Biochemist: The target is a DUF4019 domain-containing protein from Acidobacteriota: MPAGAQTVLDASIEDIDAGRYEKLYQEAADEWRQSATLEQSETTLRTLHEKLGSVRVRDFETAREEQTSTAPIPGHSLIVIYQTSFERGRGMETFTLVEHGGRWYLARYFVSSTALK

The starting minibinder is: SKEFLEFFKVALEQAINMLEENGKPDFFELDRMFDAMVVFAEEYPEFQELFEEFRKLLREKSADNVEGLIEVLKKMLEVADKLEQ

Structure prediction before any mutation:
Amino acid sequence: MPAGAQTVLDASIEDIDAGRYEKLYQEAADEWRQSATLEQSETTLRTLHEKLGSVRVRDFETAREEQTSTAPIPGHSLIVIYQTSFERGRGMETFTLVEHGGRWYLARYFVSSTALK
Amino acid sequence: SKEFLEFFKVALEQAINMLEENGKPDFFELDRMFDAMVVFAEEYPEFQELFEEFRKLLREKSADNVEGLIEVLKKMLEVADKLEQ
Repeated sequence: MPAGAQTVLDASIEDIDAGRYEKLYQEAADEWRQSATLEQSETTLRTLHEKLGSVRVRDFETAREEQTSTAPIPGHSLIVIYQTSFERGRGMETFTLVEHGGRWYLARYFVSSTALK
Repeated sequence: SKEFLEFFKVALEQAINMLEENGKPDFFELDRMFDAMVVFAEEYPEFQELFEEFRKLLREKSADNVEGLIEVLKKMLEVADKLEQ
């Protein structure tokens, strides 16, 4: 994994776990801010935390580095997947990072879990 | 891993339930789920055609394509069920 991407991923994880959602949003890629408002983002993240609880363990599943002209995000991107144990259930976390101007940014965050049904 | 396939199935079920209950797509949510599909389709080539069909529907962003979205997601779920065996 590119060193700059690892740094951003680690910072994003820390912000999510600490509930620093506005910081996460303001430091995210333009793609995130173009797709959702701060209020939508905070509501989504707070709801995830309410249903799942805090993370107990993250187990790395895979990472996929892409250079494309199309999806998931045009350009240089990295998709990182964890199998995650939360207080109230297990799930899968997907982090999508994008490189712009030699710097990495979190573009998307997705969670699936039986506790969210 | 088996857990990867399991939670991909959970993601498909979440999307189907949302579409069936709401009667309209939440494209913010569907776009985020799409990234997991990219990784999944590369690991399991059986999903490539369905993945491309789903991507096409997402690009259209039509509120009227709920049934098409559900159909593709259900087909993906059927393939995932067969892979678990």

Structural biologist: All structures and binding changes here are computed, not measured in the lab.

Biochemist: The first step is V38T, in helix 2, where valine rests against the target's Ile79. Where does it land relative to the start?

Structural biologist: Above it in predicted binding, so it becomes the running best. Threonine only grazes Ile79, while binder Val39 gains contact with target Arg64. A small repacking may explain the gain.

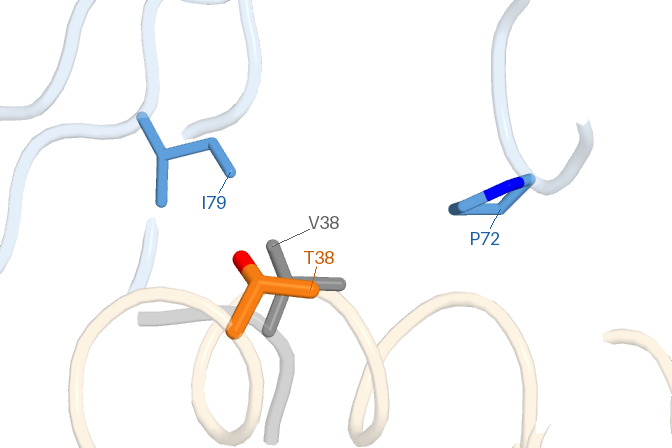
V38T near target Pro72 and Ile79, with the old side chain gray, the new one orange and target residues blue. Each close-up shows one of several predicted models, with close polar atoms joined by dashes; a bond that most other predictions lack is treated as absent in the text.

Biochemist: Binder Gln14 touches target Ser112 and Ser113, while Glu29 and Arg32 meet target Phe110, the arginine also reaching Arg108. With Q14M/E29Y/R32G, would the binder hold more firmly?

Structural biologist: Yes, the prediction is firmer, and all three carry forward. Met14 lies against target Leu116 and Lys117, Tyr29 keeps the Phe110 contact, and Gly32 makes little contact. Greasier packing or less positive charge beside Arg108 could help, but no mutation is isolated.

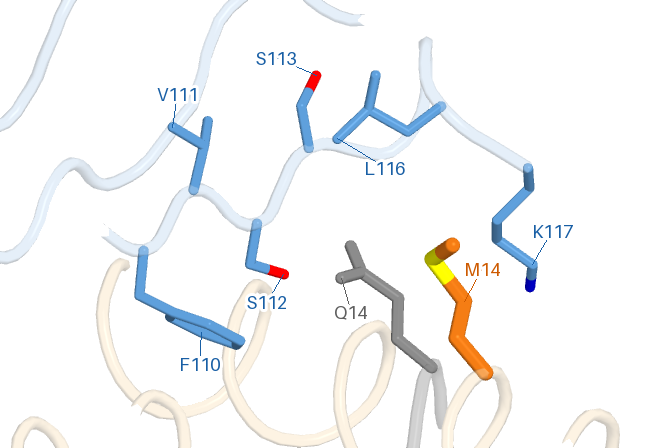
Q14M near target Ser112, Ser113, Leu116 and Lys117.

Biochemist: V10L/G32Y/M33W changes a valine touching target Thr114 and Lys117, that glycine, and a methionine on target Phe110. Is binding up, down or flat?

Structural biologist: Predicted to go far down. No reliable binding pose emerges, so contacts can't explain it, though two large rings might crowd the space around Phe110.

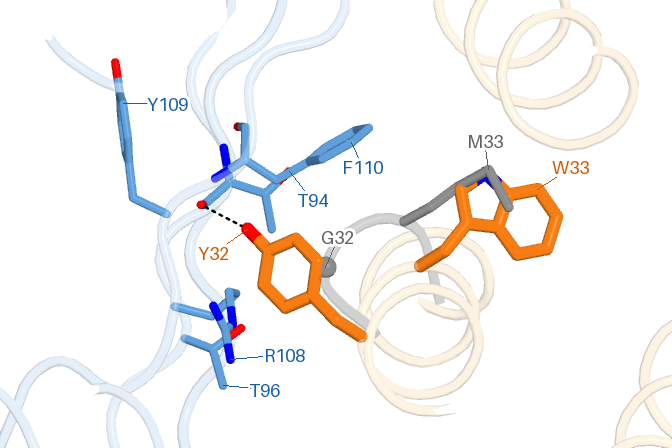
G32Y/M33W near target Arg108, Tyr109 and Phe110.

Biochemist: Where does G32Q/F40M/A63T land? Besides the glycine, it replaces a ring lying on target Glu61, Thr62 and Ile81, and a loop alanine without lasting contact.

Structural biologist: Far below the running best, as modelled. Gln32 hydrogen-bonds to the target's Tyr109 backbone, but neither Met40 nor Thr63 engages steadily. The new bond may not repay the lost ring packing.

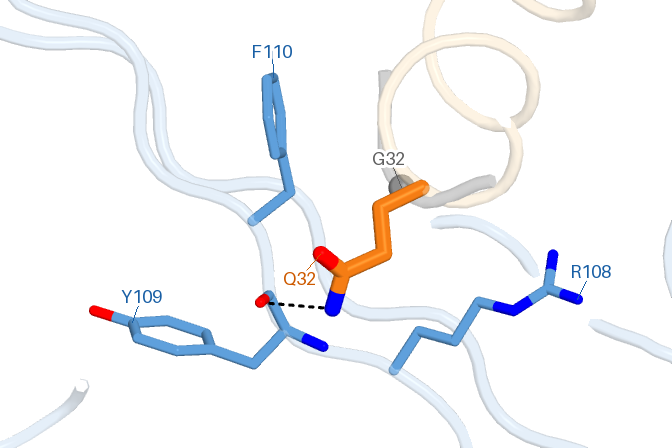
G32Q near target Arg108, Tyr109 and Phe110.

Biochemist: Binder Ser1 hydrogen-bonds to target Glu61. In helix 1, Phe7 spans target Gln83, Arg90 to Met92, Ser112 and Ser113, and Ala11 meets target Phe110. Would S1T/F7M/A11N hold more firmly?

Structural biologist: No, a weaker hold is predicted. Asn11 adds a hydrogen bond to target Ser112, but Thr1 disengages and Met7 loses target Gln83 and Met92. Methionine probably covers this broad patch less well than a ring.

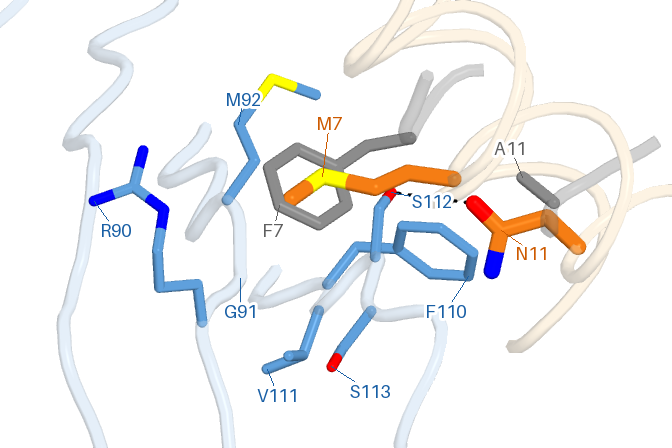
F7M/A11N near target Met92, Phe110 and Ser112.

Biochemist: F4G removes a helix 1 ring from against target Met92. Up, down or flat?

Structural biologist: Down, by prediction. Glycine only brushes the target's Gln83 and Met92. This lone mutation suggests the ring matters, though glycine may also loosen the helix.

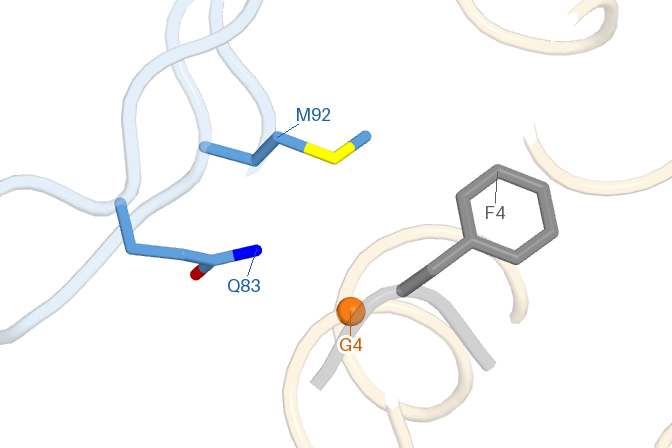
F4G near target Gln83 and Met92.

Biochemist: E3R/F7Y/F28V changes a glutamate on target Gln83, the ring spanning the Met92 patch, and another on target Trp32 and Ser35. Where does it land?

Structural biologist: Above the running best in the predictions, so all three are kept. Tyr7 retains most of the packing and adds a hydrogen bond to the target's Gly91 backbone, a plausible but unisolated benefit. Val28 keeps target Ser35, and Arg3 contacts target Arg90 despite their like charges.

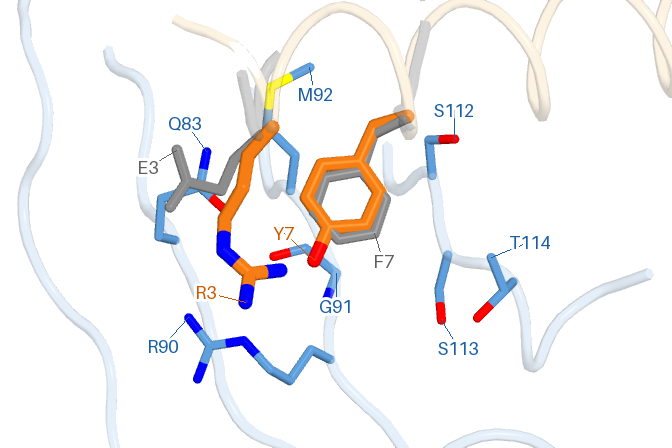
E3R/F7Y near target Gln83, Arg90, Gly91 and Met92.

Biochemist: Would Y7Q/V28Q/Y29M hold more firmly? It replaces that tyrosine, the valine on target Ser35 and the tyrosine on target Phe110.

Structural biologist: No, less firmly, as computed. Gln7 makes just a hydrogen bond to target Gln83, Gln28 bonds to the target's Tyr109 backbone, and Met29 stays on Phe110. Losing the ring at binder position 7 again looks costly.

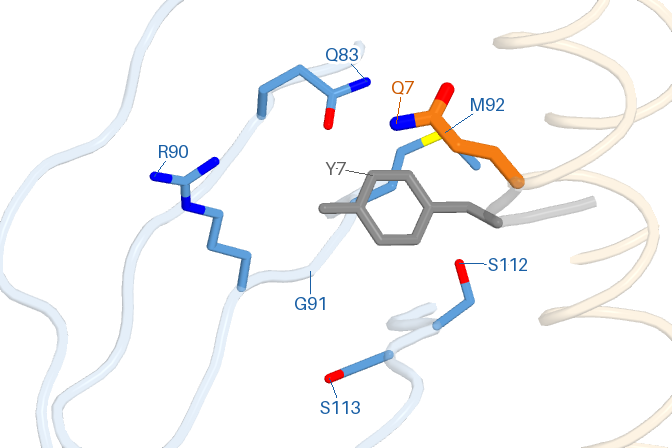
Y7Q near target Gln83, Gly91 and Met92.

Biochemist: Binder Met14 touches target Leu116, Asp31 forms a salt bridge with target Arg108, and Arg55, in helix 3, skims target Thr70. Up, down or flat for M14F/D31Y/R55Y?

Structural biologist: Flat in the prediction, so the running best stands. Phe14 adds target Thr47, Leu48 and Lys51, and Tyr55 hydrogen-bonds to the target's Ala71 backbone, but Tyr31 cannot keep the salt bridge. Gains and losses may cancel.

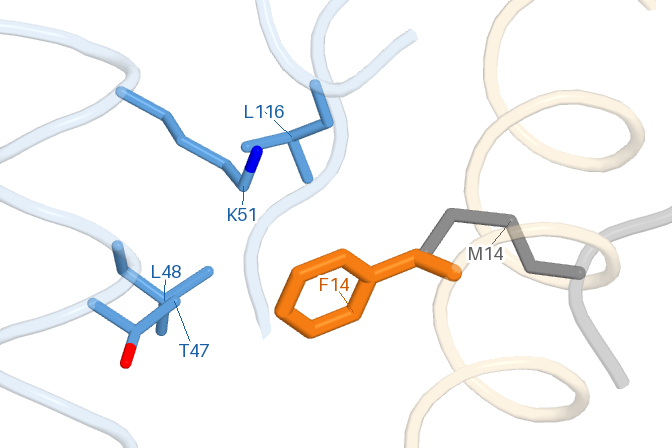
M14F near target Thr47, Leu48, Lys51 and Leu116.

Biochemist: Where does D31E/F34L/F40L land? It changes that aspartate and two rings, one on target Pro72, the other on Glu61 and Ile81.

Structural biologist: Below the running best for modelled binding. Glu31 preserves the salt bridge, but neither leucine keeps a stable contact. They probably lack the rings' reach.

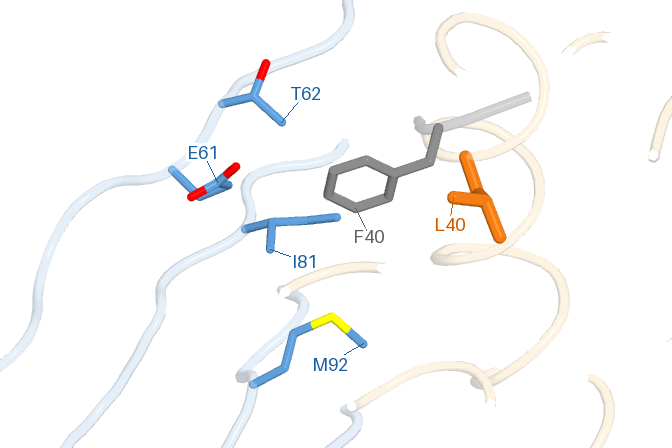
F40L near target Glu61 and Ile81.

Biochemist: V10Y/Y29V/F40Y alters the valine on target Thr114 and Lys117, the tyrosine on Phe110, and the ring on Glu61 and Ile81. Would it grip more firmly?

Structural biologist: No, the expected grip is much weaker. Tyr10 keeps only Thr114, Val29 hardly reaches Phe110, and Tyr40 hydrogen-bonds to Glu61 but leaves Ile81. Thinner packing at all three sites could be responsible.

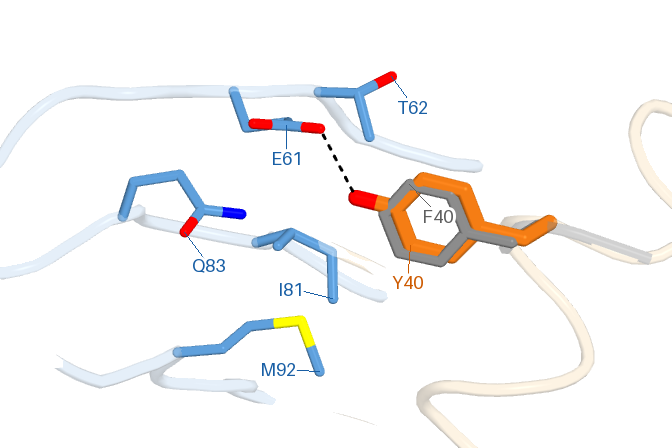
F40Y near target Glu61 and Ile81.

Biochemist: Binder Asp35 touches target Pro72 and Ile79, hydrogen-bonds to Thr96 and pairs with Arg108. Y7V/D35G/R55I replaces it, the tyrosine bonded to target Gly91 and the arginine near Thr70. Up, down or flat?

Structural biologist: Sharply down, as predicted. Val7 keeps only target Met92 and a backbone bond to Ser112, while Gly35 and Ile55 make glancing contacts. Stripping two well-connected side chains is the likely cost.

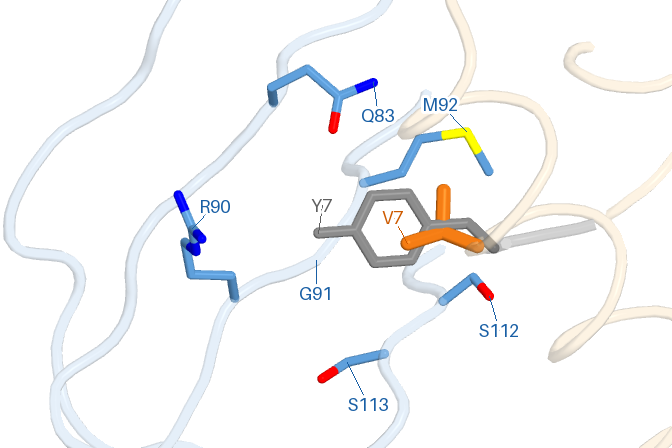
Y7V near target Gly91, Met92 and Ser112.

Biochemist: Where does D35K/A36T/R59Y land? It changes the same aspartate, an alanine on target Thr94, and a helix 3 arginine grazing target Thr70.

Structural biologist: On par in predicted binding, so it isn't kept. Lys35 lies against target Ile73, Ile79 and Thr96, Thr36 hydrogen-bonds to Thr94, and Tyr59 meets target Pro72. Either the aspartate's salt bridge is dispensable or these contacts compensate.

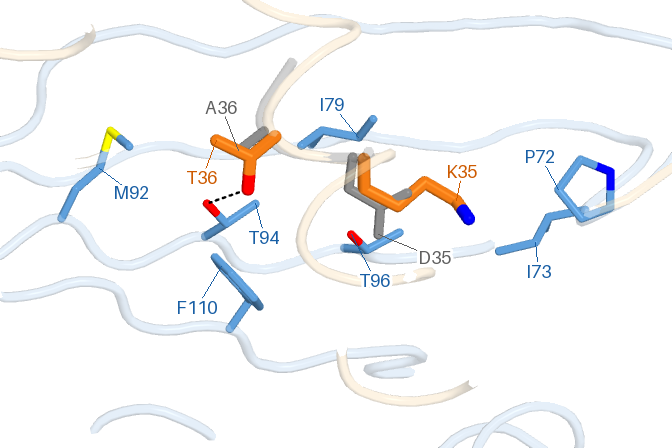
D35K/A36T near target Ile73, Ile79, Thr94 and Thr96.

Biochemist: Binder Arg3 touches target Arg90, while Ala11 and Gly32 sit by target Phe110. Would R3N/A11Y/G32I hold more firmly?

Structural biologist: No, far less firmly by prediction, with no trustworthy pose to read contacts from. Crowding near Phe110 is again a possibility.

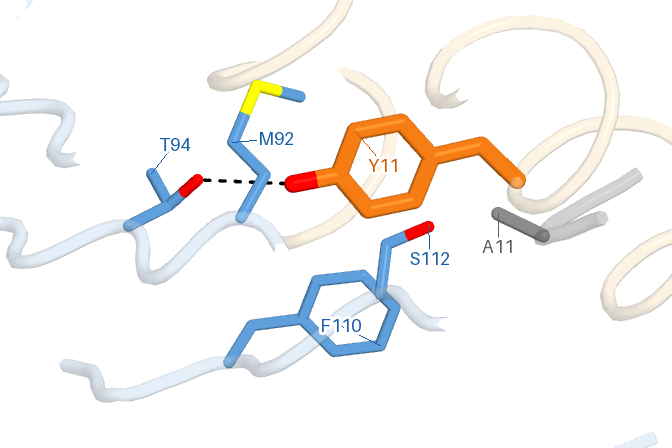
A11Y near target Met92, Thr94, Phe110 and Ser112.

Biochemist: R55K swaps the arginine skimming target Thr70. Up, down or flat?

Structural biologist: Flat, as computed, and the running best stays. Lysine just brushes target Ala71. Keeping the charge at a peripheral site probably changes little.

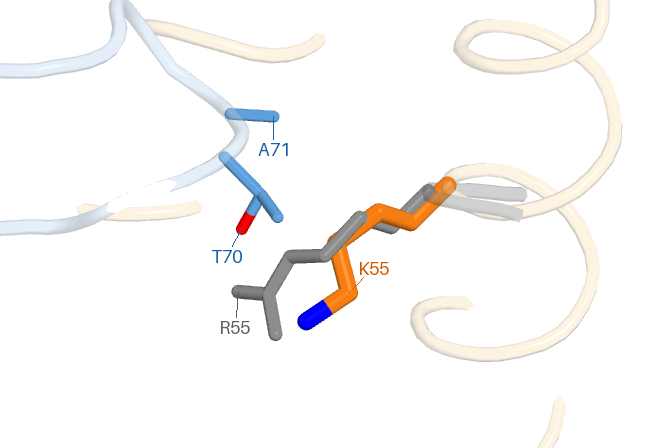
R55K near target Thr70 and Ala71.

Biochemist: R3S/F40V/L58K replaces the arginine on target Arg90, the ring on Glu61 and Ile81, and a helix 3 leucine with no lasting target contact. Where does it land?

Structural biologist: Below the running best, the predictions say. Ser3 grazes target Gln83, and neither Val40 nor Lys58 settles against the target. Lost ring packing may again contribute.

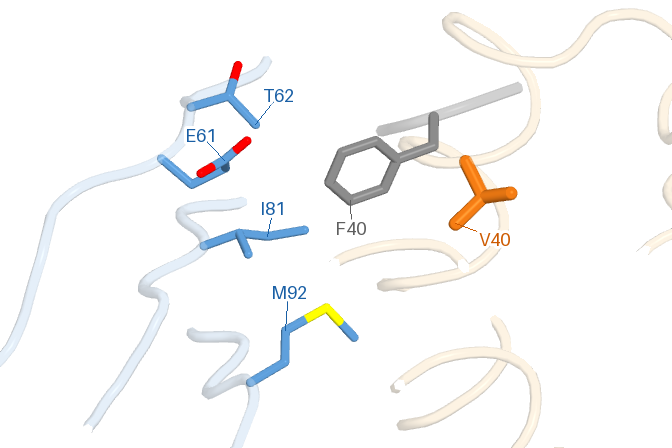
F40V near target Glu61 and Ile81.

Biochemist: Which design is best overall?

Structural biologist: The one from step seven, carrying E3R/F7Y/Q14M/F28V/E29Y/R32G/V38T. It is predicted to bind far better than the start, with a confidently modelled interface: SKRFLEYFKVALEMAINMLEENGKPDFVYLDGMFDAMTVFAEEYPEFQELFEEFRKLLREKSADNVEGLIEVLKKMLEVADKLEQ

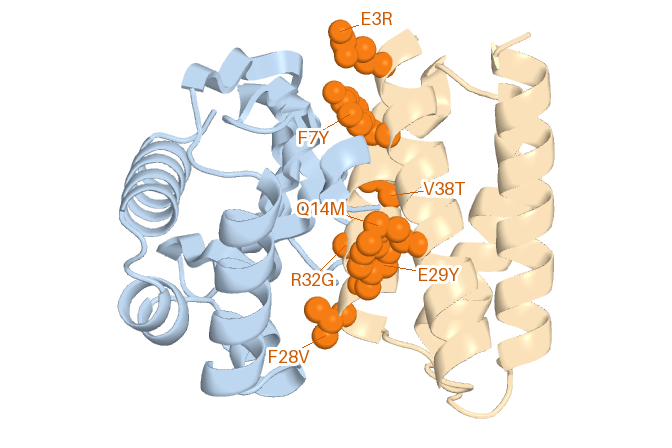
The final complex, with the target pale blue, the binder pale orange and side chains changed from the start as orange spheres.

Biochemist: What does this target want from a binder?

Structural biologist: The predictions favor two helices laying aromatic rings on the target's strands: binder Phe4 on target Met92, Tyr7 across target Arg90 to Met92 with a bond to the Gly91 backbone, Tyr29 on target Phe110, and Phe40 on target Glu61 and Ile81. They also favor threonine at binder position 38 and small residues at 11 and 32. Binder Asp31 and Asp35 pair with target Arg108, though each can be replaced alongside other changes without a net loss.

They argue against bulk at 11 and 32, losing the rings at 4 and 7, and replacing Phe40, even with tyrosine. Most mutations come in groups, so these preferences are largely inferred, but a new hydrogen bond seldom appears to make up for lost packing.